Substitutions in a nanobody designed against a Bacteroidota thioredoxin domain-containing protein

The starting design was a nanobody set against two helices and an adjoining loop of a thioredoxin domain-containing protein from Bacteroidota. The structures and outcomes here come from a structure prediction model, not from experiments, and real binding may differ.

Target sequence: MTDSLKQKIATEKGLIAYFYSDRCAPCISLRPKVSQMVGGGFPGMGLVFINSEDHPETTAHFSVFANPAIIVFFEGKEYRRYSKYISINELGGDIERIYTMVFE

Starting nanobody: QVQLVESGGGLVQAGGSLRLSCAASGFTVSERRMHWYRQAPGKEREWVAAIGIYGNIAHYADSVKGRFTISRDNAKNTVYLQMNSLKPEDTAVYYCNVRIRREDGRVESYWGQGTQVTVSS

Numbering runs sequentially along each chain, without an antibody scheme. In the binder's CDR1, R33 lay against target G41, F42 and Y99, with a salt bridge to target E96 and a hydrogen bond to target T100. In CDR2, Y54 covered target M37, F42, G92 and E96. In CDR3, R101 hydrogen-bonded to the backbone of target P43 and M45, while R99 paired with target E104, which framework Y37 also reached. Each variant was built on and compared with the best design so far, the reference. All substitutions are in the binder.

R33M with V107Y came out behind in the prediction. The variant could not be placed confidently on the target. Methionine keeps much of arginine's length but cannot pair with target E96, and tyrosine added bulk where the CDR3 valine had touched target P43. Either could have been responsible.

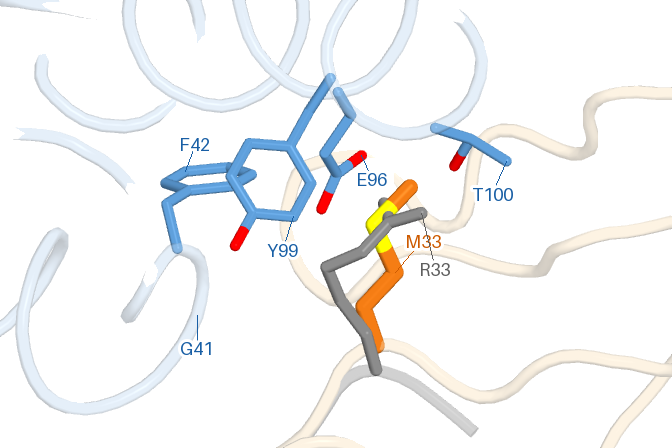
R33M near target G41, F42, E96, Y99 and T100, with the old side chain gray, the new one orange and target residues blue. In every panel, a dashed line is a polar contact in that particular model; the discussion ignores those that don't recur across predictions.

Y54E with I57S, both in CDR2, was expected to be a weaker binder, and its pose was uncertain. Glutamate put a negative charge where the ring had lain between greasy target side chains and acidic E96, plausibly a poor match for both. The isoleucine had only grazed target G93, E96 and R97.

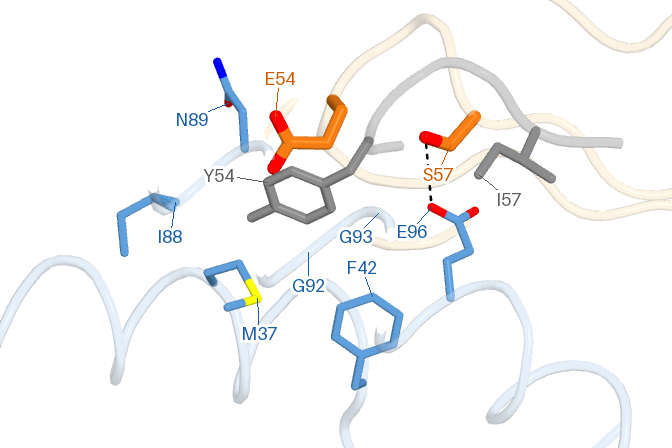
Y54E and I57S near target M37, F42, G92, G93 and E96.

The prediction put R33L with R101V behind the reference. No reliable pose emerged. Neither hydrophobic side chain can reproduce the arginines' polar bonds, to target E96 and T100 at one site and the loop backbone at the other.

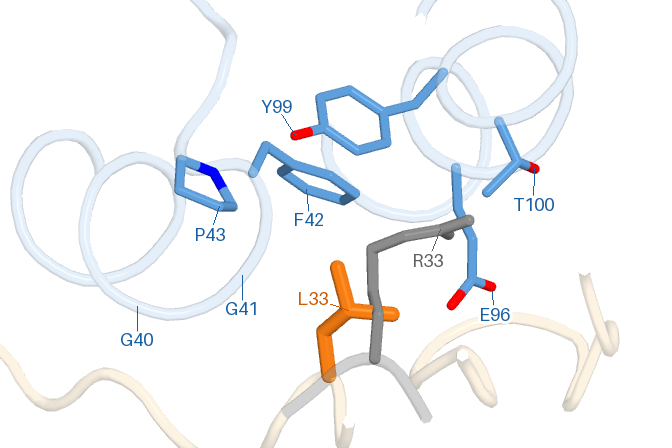
R33L beside target G41, F42, E96, Y99 and T100.

G52L with Y54I came out behind in the prediction, without a settled position on the target. The CDR2 glycine had just brushed target E96, so leucine may have lacked room there, while isoleucine replaced the ring's broad surface with a short, branched one.

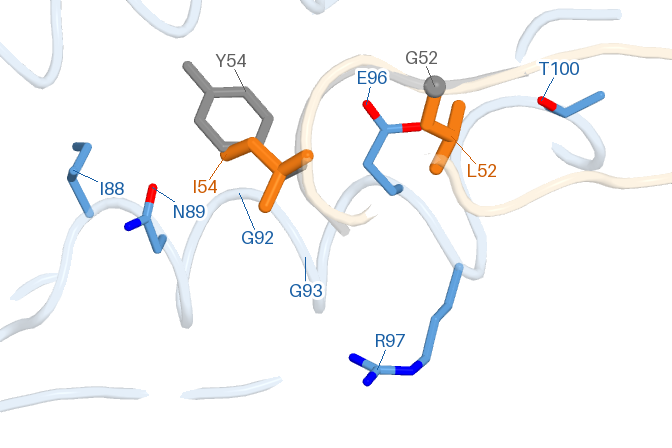
Y54I and G52L near target G92, G93, E96 and R97, with the variant laid onto the earlier pose.

A weaker binder was expected from R33H with Y54L. Its placement was unclear. Histidine is shorter than arginine and mostly uncharged, so it is an unlikely partner for target E96, and leucine offers less surface than tyrosine toward target M37 and F42. This pair alone could not separate the two effects.

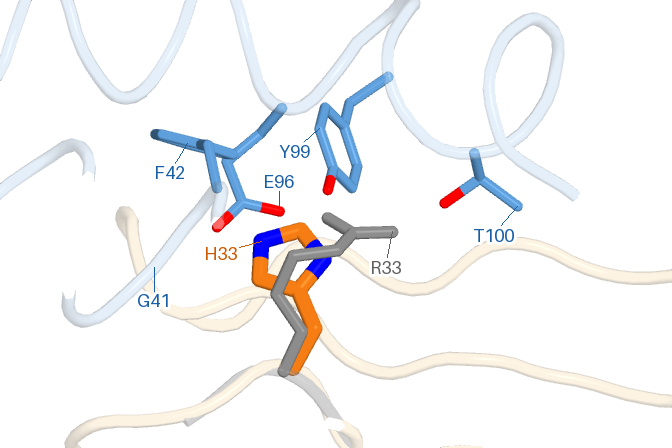
R33H near target G41, F42, E96, Y99 and T100, with the variant laid onto the earlier pose.

R101Y alone fell behind in the prediction, leaving no trustworthy pose. Arginine's flexible tip can donate hydrogen bonds to several backbone carbonyls at once. A rigid ring with one hydroxyl probably could not do the same for target P43 and M45.

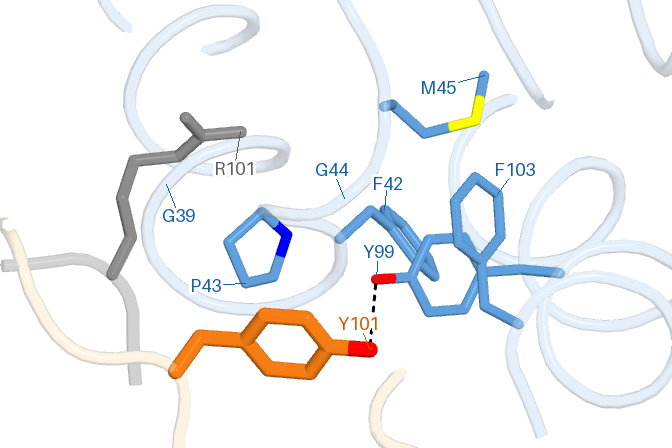
R101Y by target G39, P43, G44 and M45.

R33N with Y54Q was expected to bind more weakly, and the model found no convincing arrangement. Both replacements are neutral amides, giving up the charge that met target E96 and the aromatic surface that met target M37 and F42.

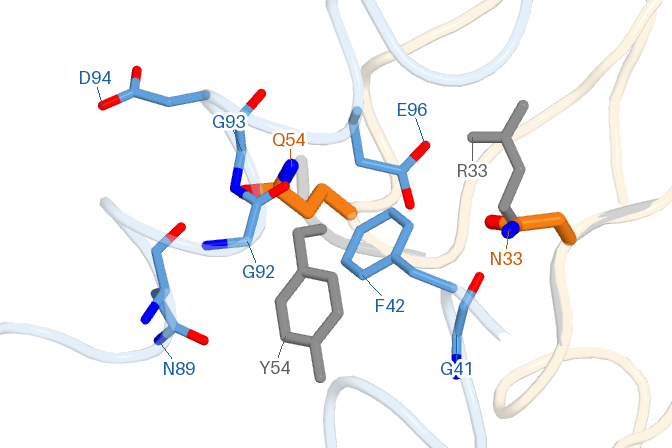
Y54Q and R33N near target G41, F42, G92 and E96, with the variant laid onto the earlier pose.

A50L with Y54D also came out behind in the prediction. Its pose was too doubtful to read. Aspartate, like glutamate earlier, brought an acid near target E96, and leucine enlarged a CDR2 residue that had scarcely reached target T100.

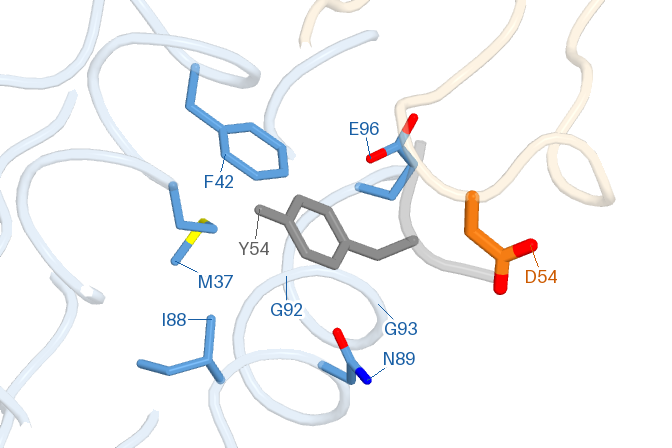
Y54D near target M37, F42, G92 and E96.

Y54L alone came out ahead in the prediction and became the reference. Leucine kept only the contact with target G92, losing the packing on target M37, F42 and E96 and the backbone hydrogen bond to E96. Its neighbors adjusted: binder I53 reached target M37, and binder R33 gained hydrogen bonds to the backbone of target G40 and G41. R33 did let go of target F42, and binder H59 lost its contacts with target R97 and the E96 backbone. The smaller side chain may have let the loops settle more favorably. In hindsight, R33H was the likelier culprit when paired with this leucine.

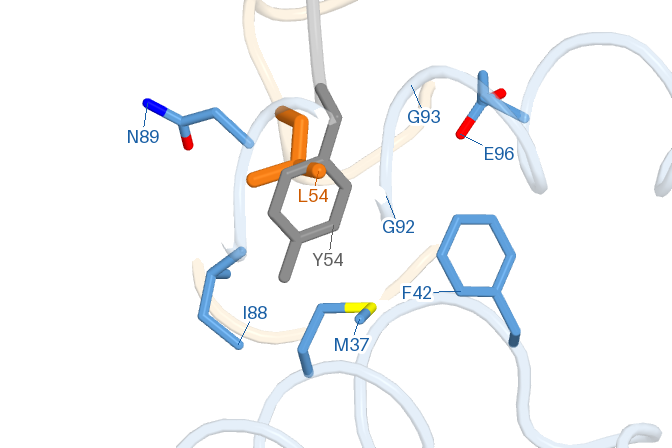
Y54L near target M37, F42, N89, G92 and E96.

L54R with I57L was expected to be a weaker binder. The arginine touched target N89 and G92 and hydrogen-bonded to N89, but leucine at 57 drew back from target E96, and binder R33 lost its bond to the target G41 backbone. The new polar contact apparently did not make up for these losses.

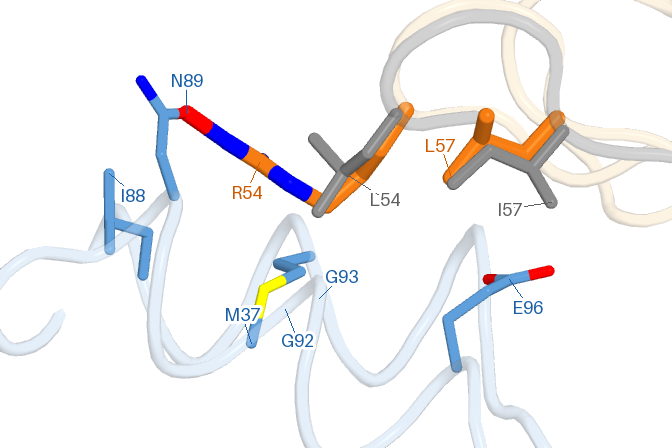
L54R and I57L near target N89, G92, G93 and E96.

The prediction placed E31K with I57V ahead, and both were carried forward. The contacts do not explain why. CDR1 position 31 still only skimmed target G40 and G41, and valine rested on target E96 as isoleucine had. Swapping an acid for a base might suit a site containing two glutamates, but neither substitution was tested alone.

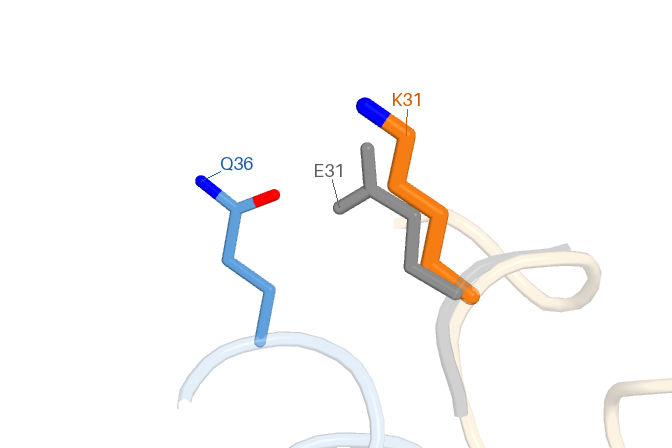
E31K with target Q36.

L54V with R99E came out behind in the prediction. Valine added contacts with target M37 and F42, while binder I53 lost M37. Glutamate at 99 still touched target P43 but could not pair with target E104. Binder R33 picked up a salt bridge to E104, and binder Y37 lost its hydrogen bond there. Repulsion between the two acids is one possible cause.

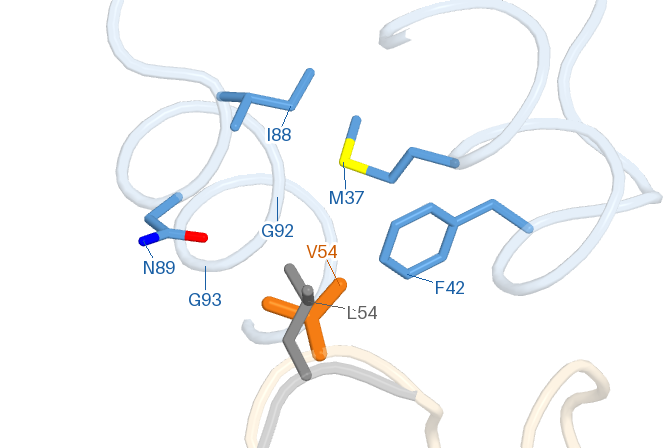
L54V near target M37, F42, N89 and G92.

R101Y, now on the updated reference, was expected to be a much weaker binder. The nanobody took a different pose, with the new tyrosine on target M37, F42, G92, G93 and E96 and hydrogen-bonded to E96. That was roughly the patch CDR2 had occupied, which suggests that losing the arginine's backbone bonds unmoored the original arrangement.

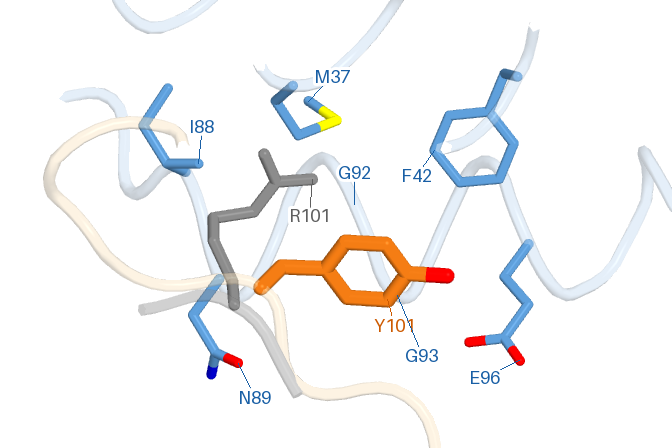
R101Y near target M37, F42, G92, G93 and E96, with the old binder laid onto the new pose.

A58T landed far behind in the prediction, with no dependable pose. This CDR2 alanine had no consistent contact with the target, so the contacts offer no explanation. A branched side chain might have disturbed the loop's support.

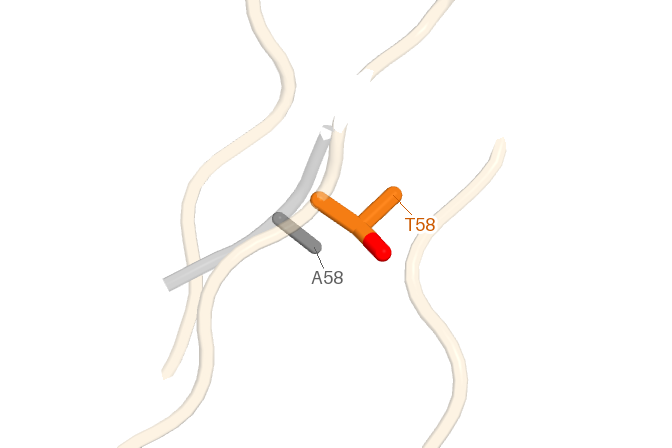
A58T, with no target residue near enough to be drawn.

Much weaker binding was expected for R33N with R101N. The model could not settle on a placement. Asparagine can form hydrogen bonds, but it is short and neutral, and probably could neither span from target G41 to E96 and T100 nor reach the backbone of target P43 and M45.

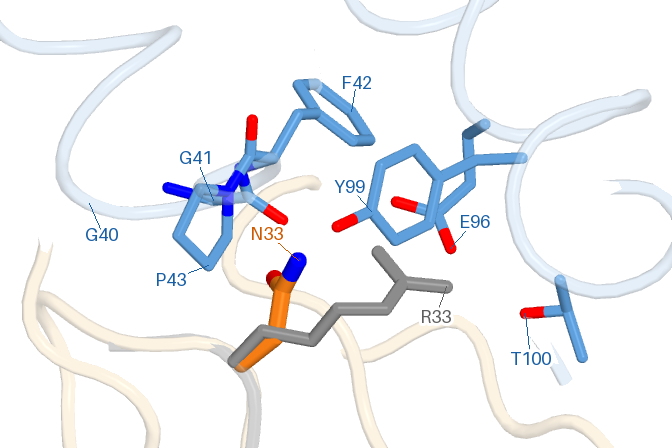
R33N near target G40, G41, E96, Y99 and T100, with the variant laid onto the earlier pose.

L54Y, a return to the original residue, came out far behind in the prediction. The tyrosine recovered its old contacts with target M37, F42 and E96. Binder R33 regained target F42, binder I53 a backbone bond to target E96, and binder R101 its packing on target P43. However, R33 lost its bonds to the backbone of target G40 and G41, and I53 left target M37. This largely mirrored Y54L, and showed that more contacts need not mean a better design.

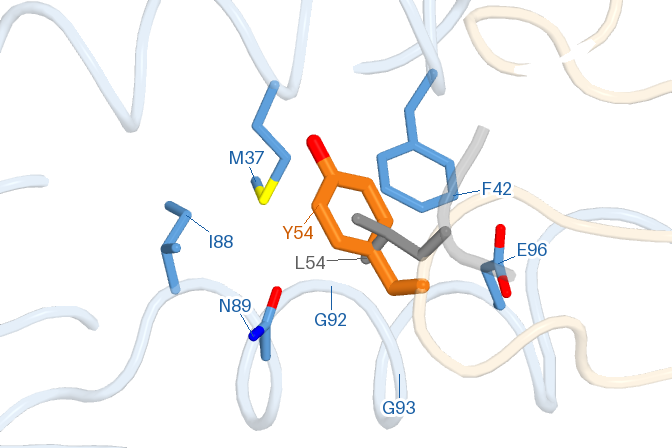
L54Y near target M37, F42, G92 and E96.

I53V with R99K was expected to be a stronger binder, and it took over as the reference. The CDR2 valine kept target G41 but gave up M37 and G40, while binder L54 gained target N89. Lysine stayed on target P43 without the salt bridge to target E104, so that bridge was evidently dispensable here. A small repositioning of CDR2 may have helped, though the credit belongs to the pair.

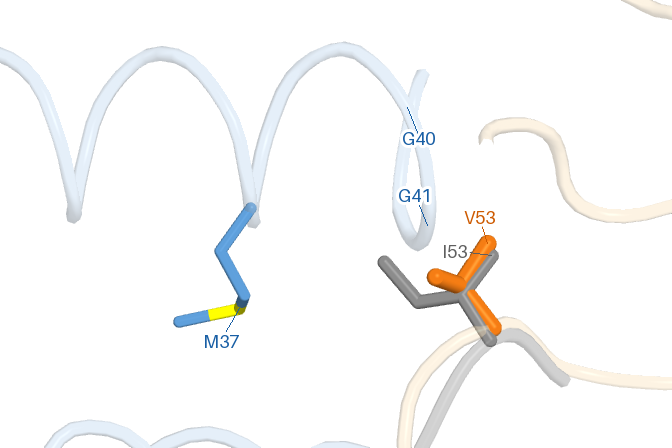
I53V near target M37, G40 and G41.

L54Y with R101G came out behind in the prediction. Tyrosine traded target N89 for M37 and F42. Glycine made a backbone hydrogen bond to target G39 in place of the arginine's bonds to target P43 and M45. Binder R32 gained target G40, while binder K99 left target P43. Either substitution could have contributed, and this time R33 kept its backbone bonds, so their loss may not be tyrosine's only drawback.

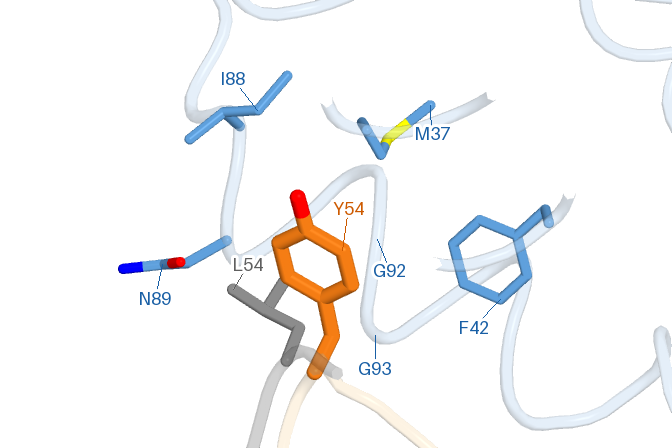
L54Y near target M37, F42, N89 and G92.

R101H was expected to be a far weaker binder, and no credible pose remained. Histidine can donate a hydrogen bond, but it probably lacked the reach to hold the backbone of both target P43 and M45.

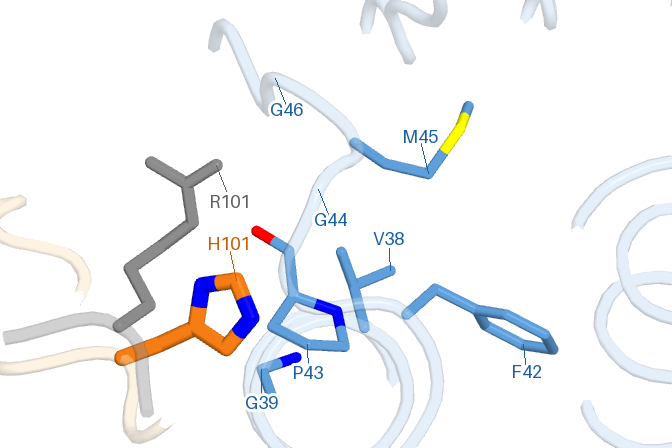
R101H near target G39, P43, G44 and M45, with the variant laid onto the earlier pose.

The best design overall carried E31K, I53V, Y54L, I57V and R99K. It came out far ahead of the start in the prediction, although its modelled interface was only moderately confident.

Final nanobody: QVQLVESGGGLVQAGGSLRLSCAASGFTVSKRRMHWYRQAPGKEREWVAAIGVLGNVAHYADSVKGRFTISRDNAKNTVYLQMNSLKPEDTAVYYCNVKIRREDGRVESYWGQGTQVTVSS

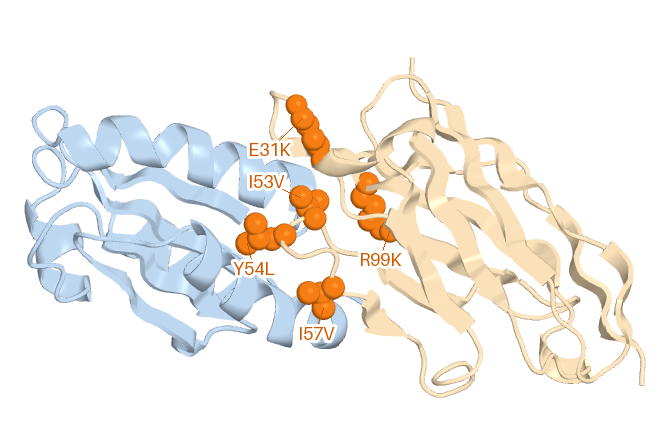
The whole final complex, with the target pale blue, the binder pale orange and side chains that differ from the start as orange spheres.

Against this target, the predictions favor two long, positively charged hydrogen-bond donors. Binder R101 held the backbone of target P43 and M45, and every variant replacing it fell behind, including single changes to tyrosine and histidine. Binder R33 linked the target's G40 and G41 backbone with E96, Y99 and T100. Its replacements all fell behind too, though each came with another substitution. Around them, binder H59 met target E96 and T100, and binder H35, Y37 and W47 met target E104, but none of these was varied.

In CDR2 the predictions favor modest aliphatic side chains: leucine at 54 against target N89 and G92, clearly preferred to tyrosine, with valines at 53 and 57 supported only as parts of pairs. The same caveat applies to the lysines at 31 and 99. They argue against threonine at 58 and, more tentatively, against acids at 54 or 99 and added bulk at 50 or 52.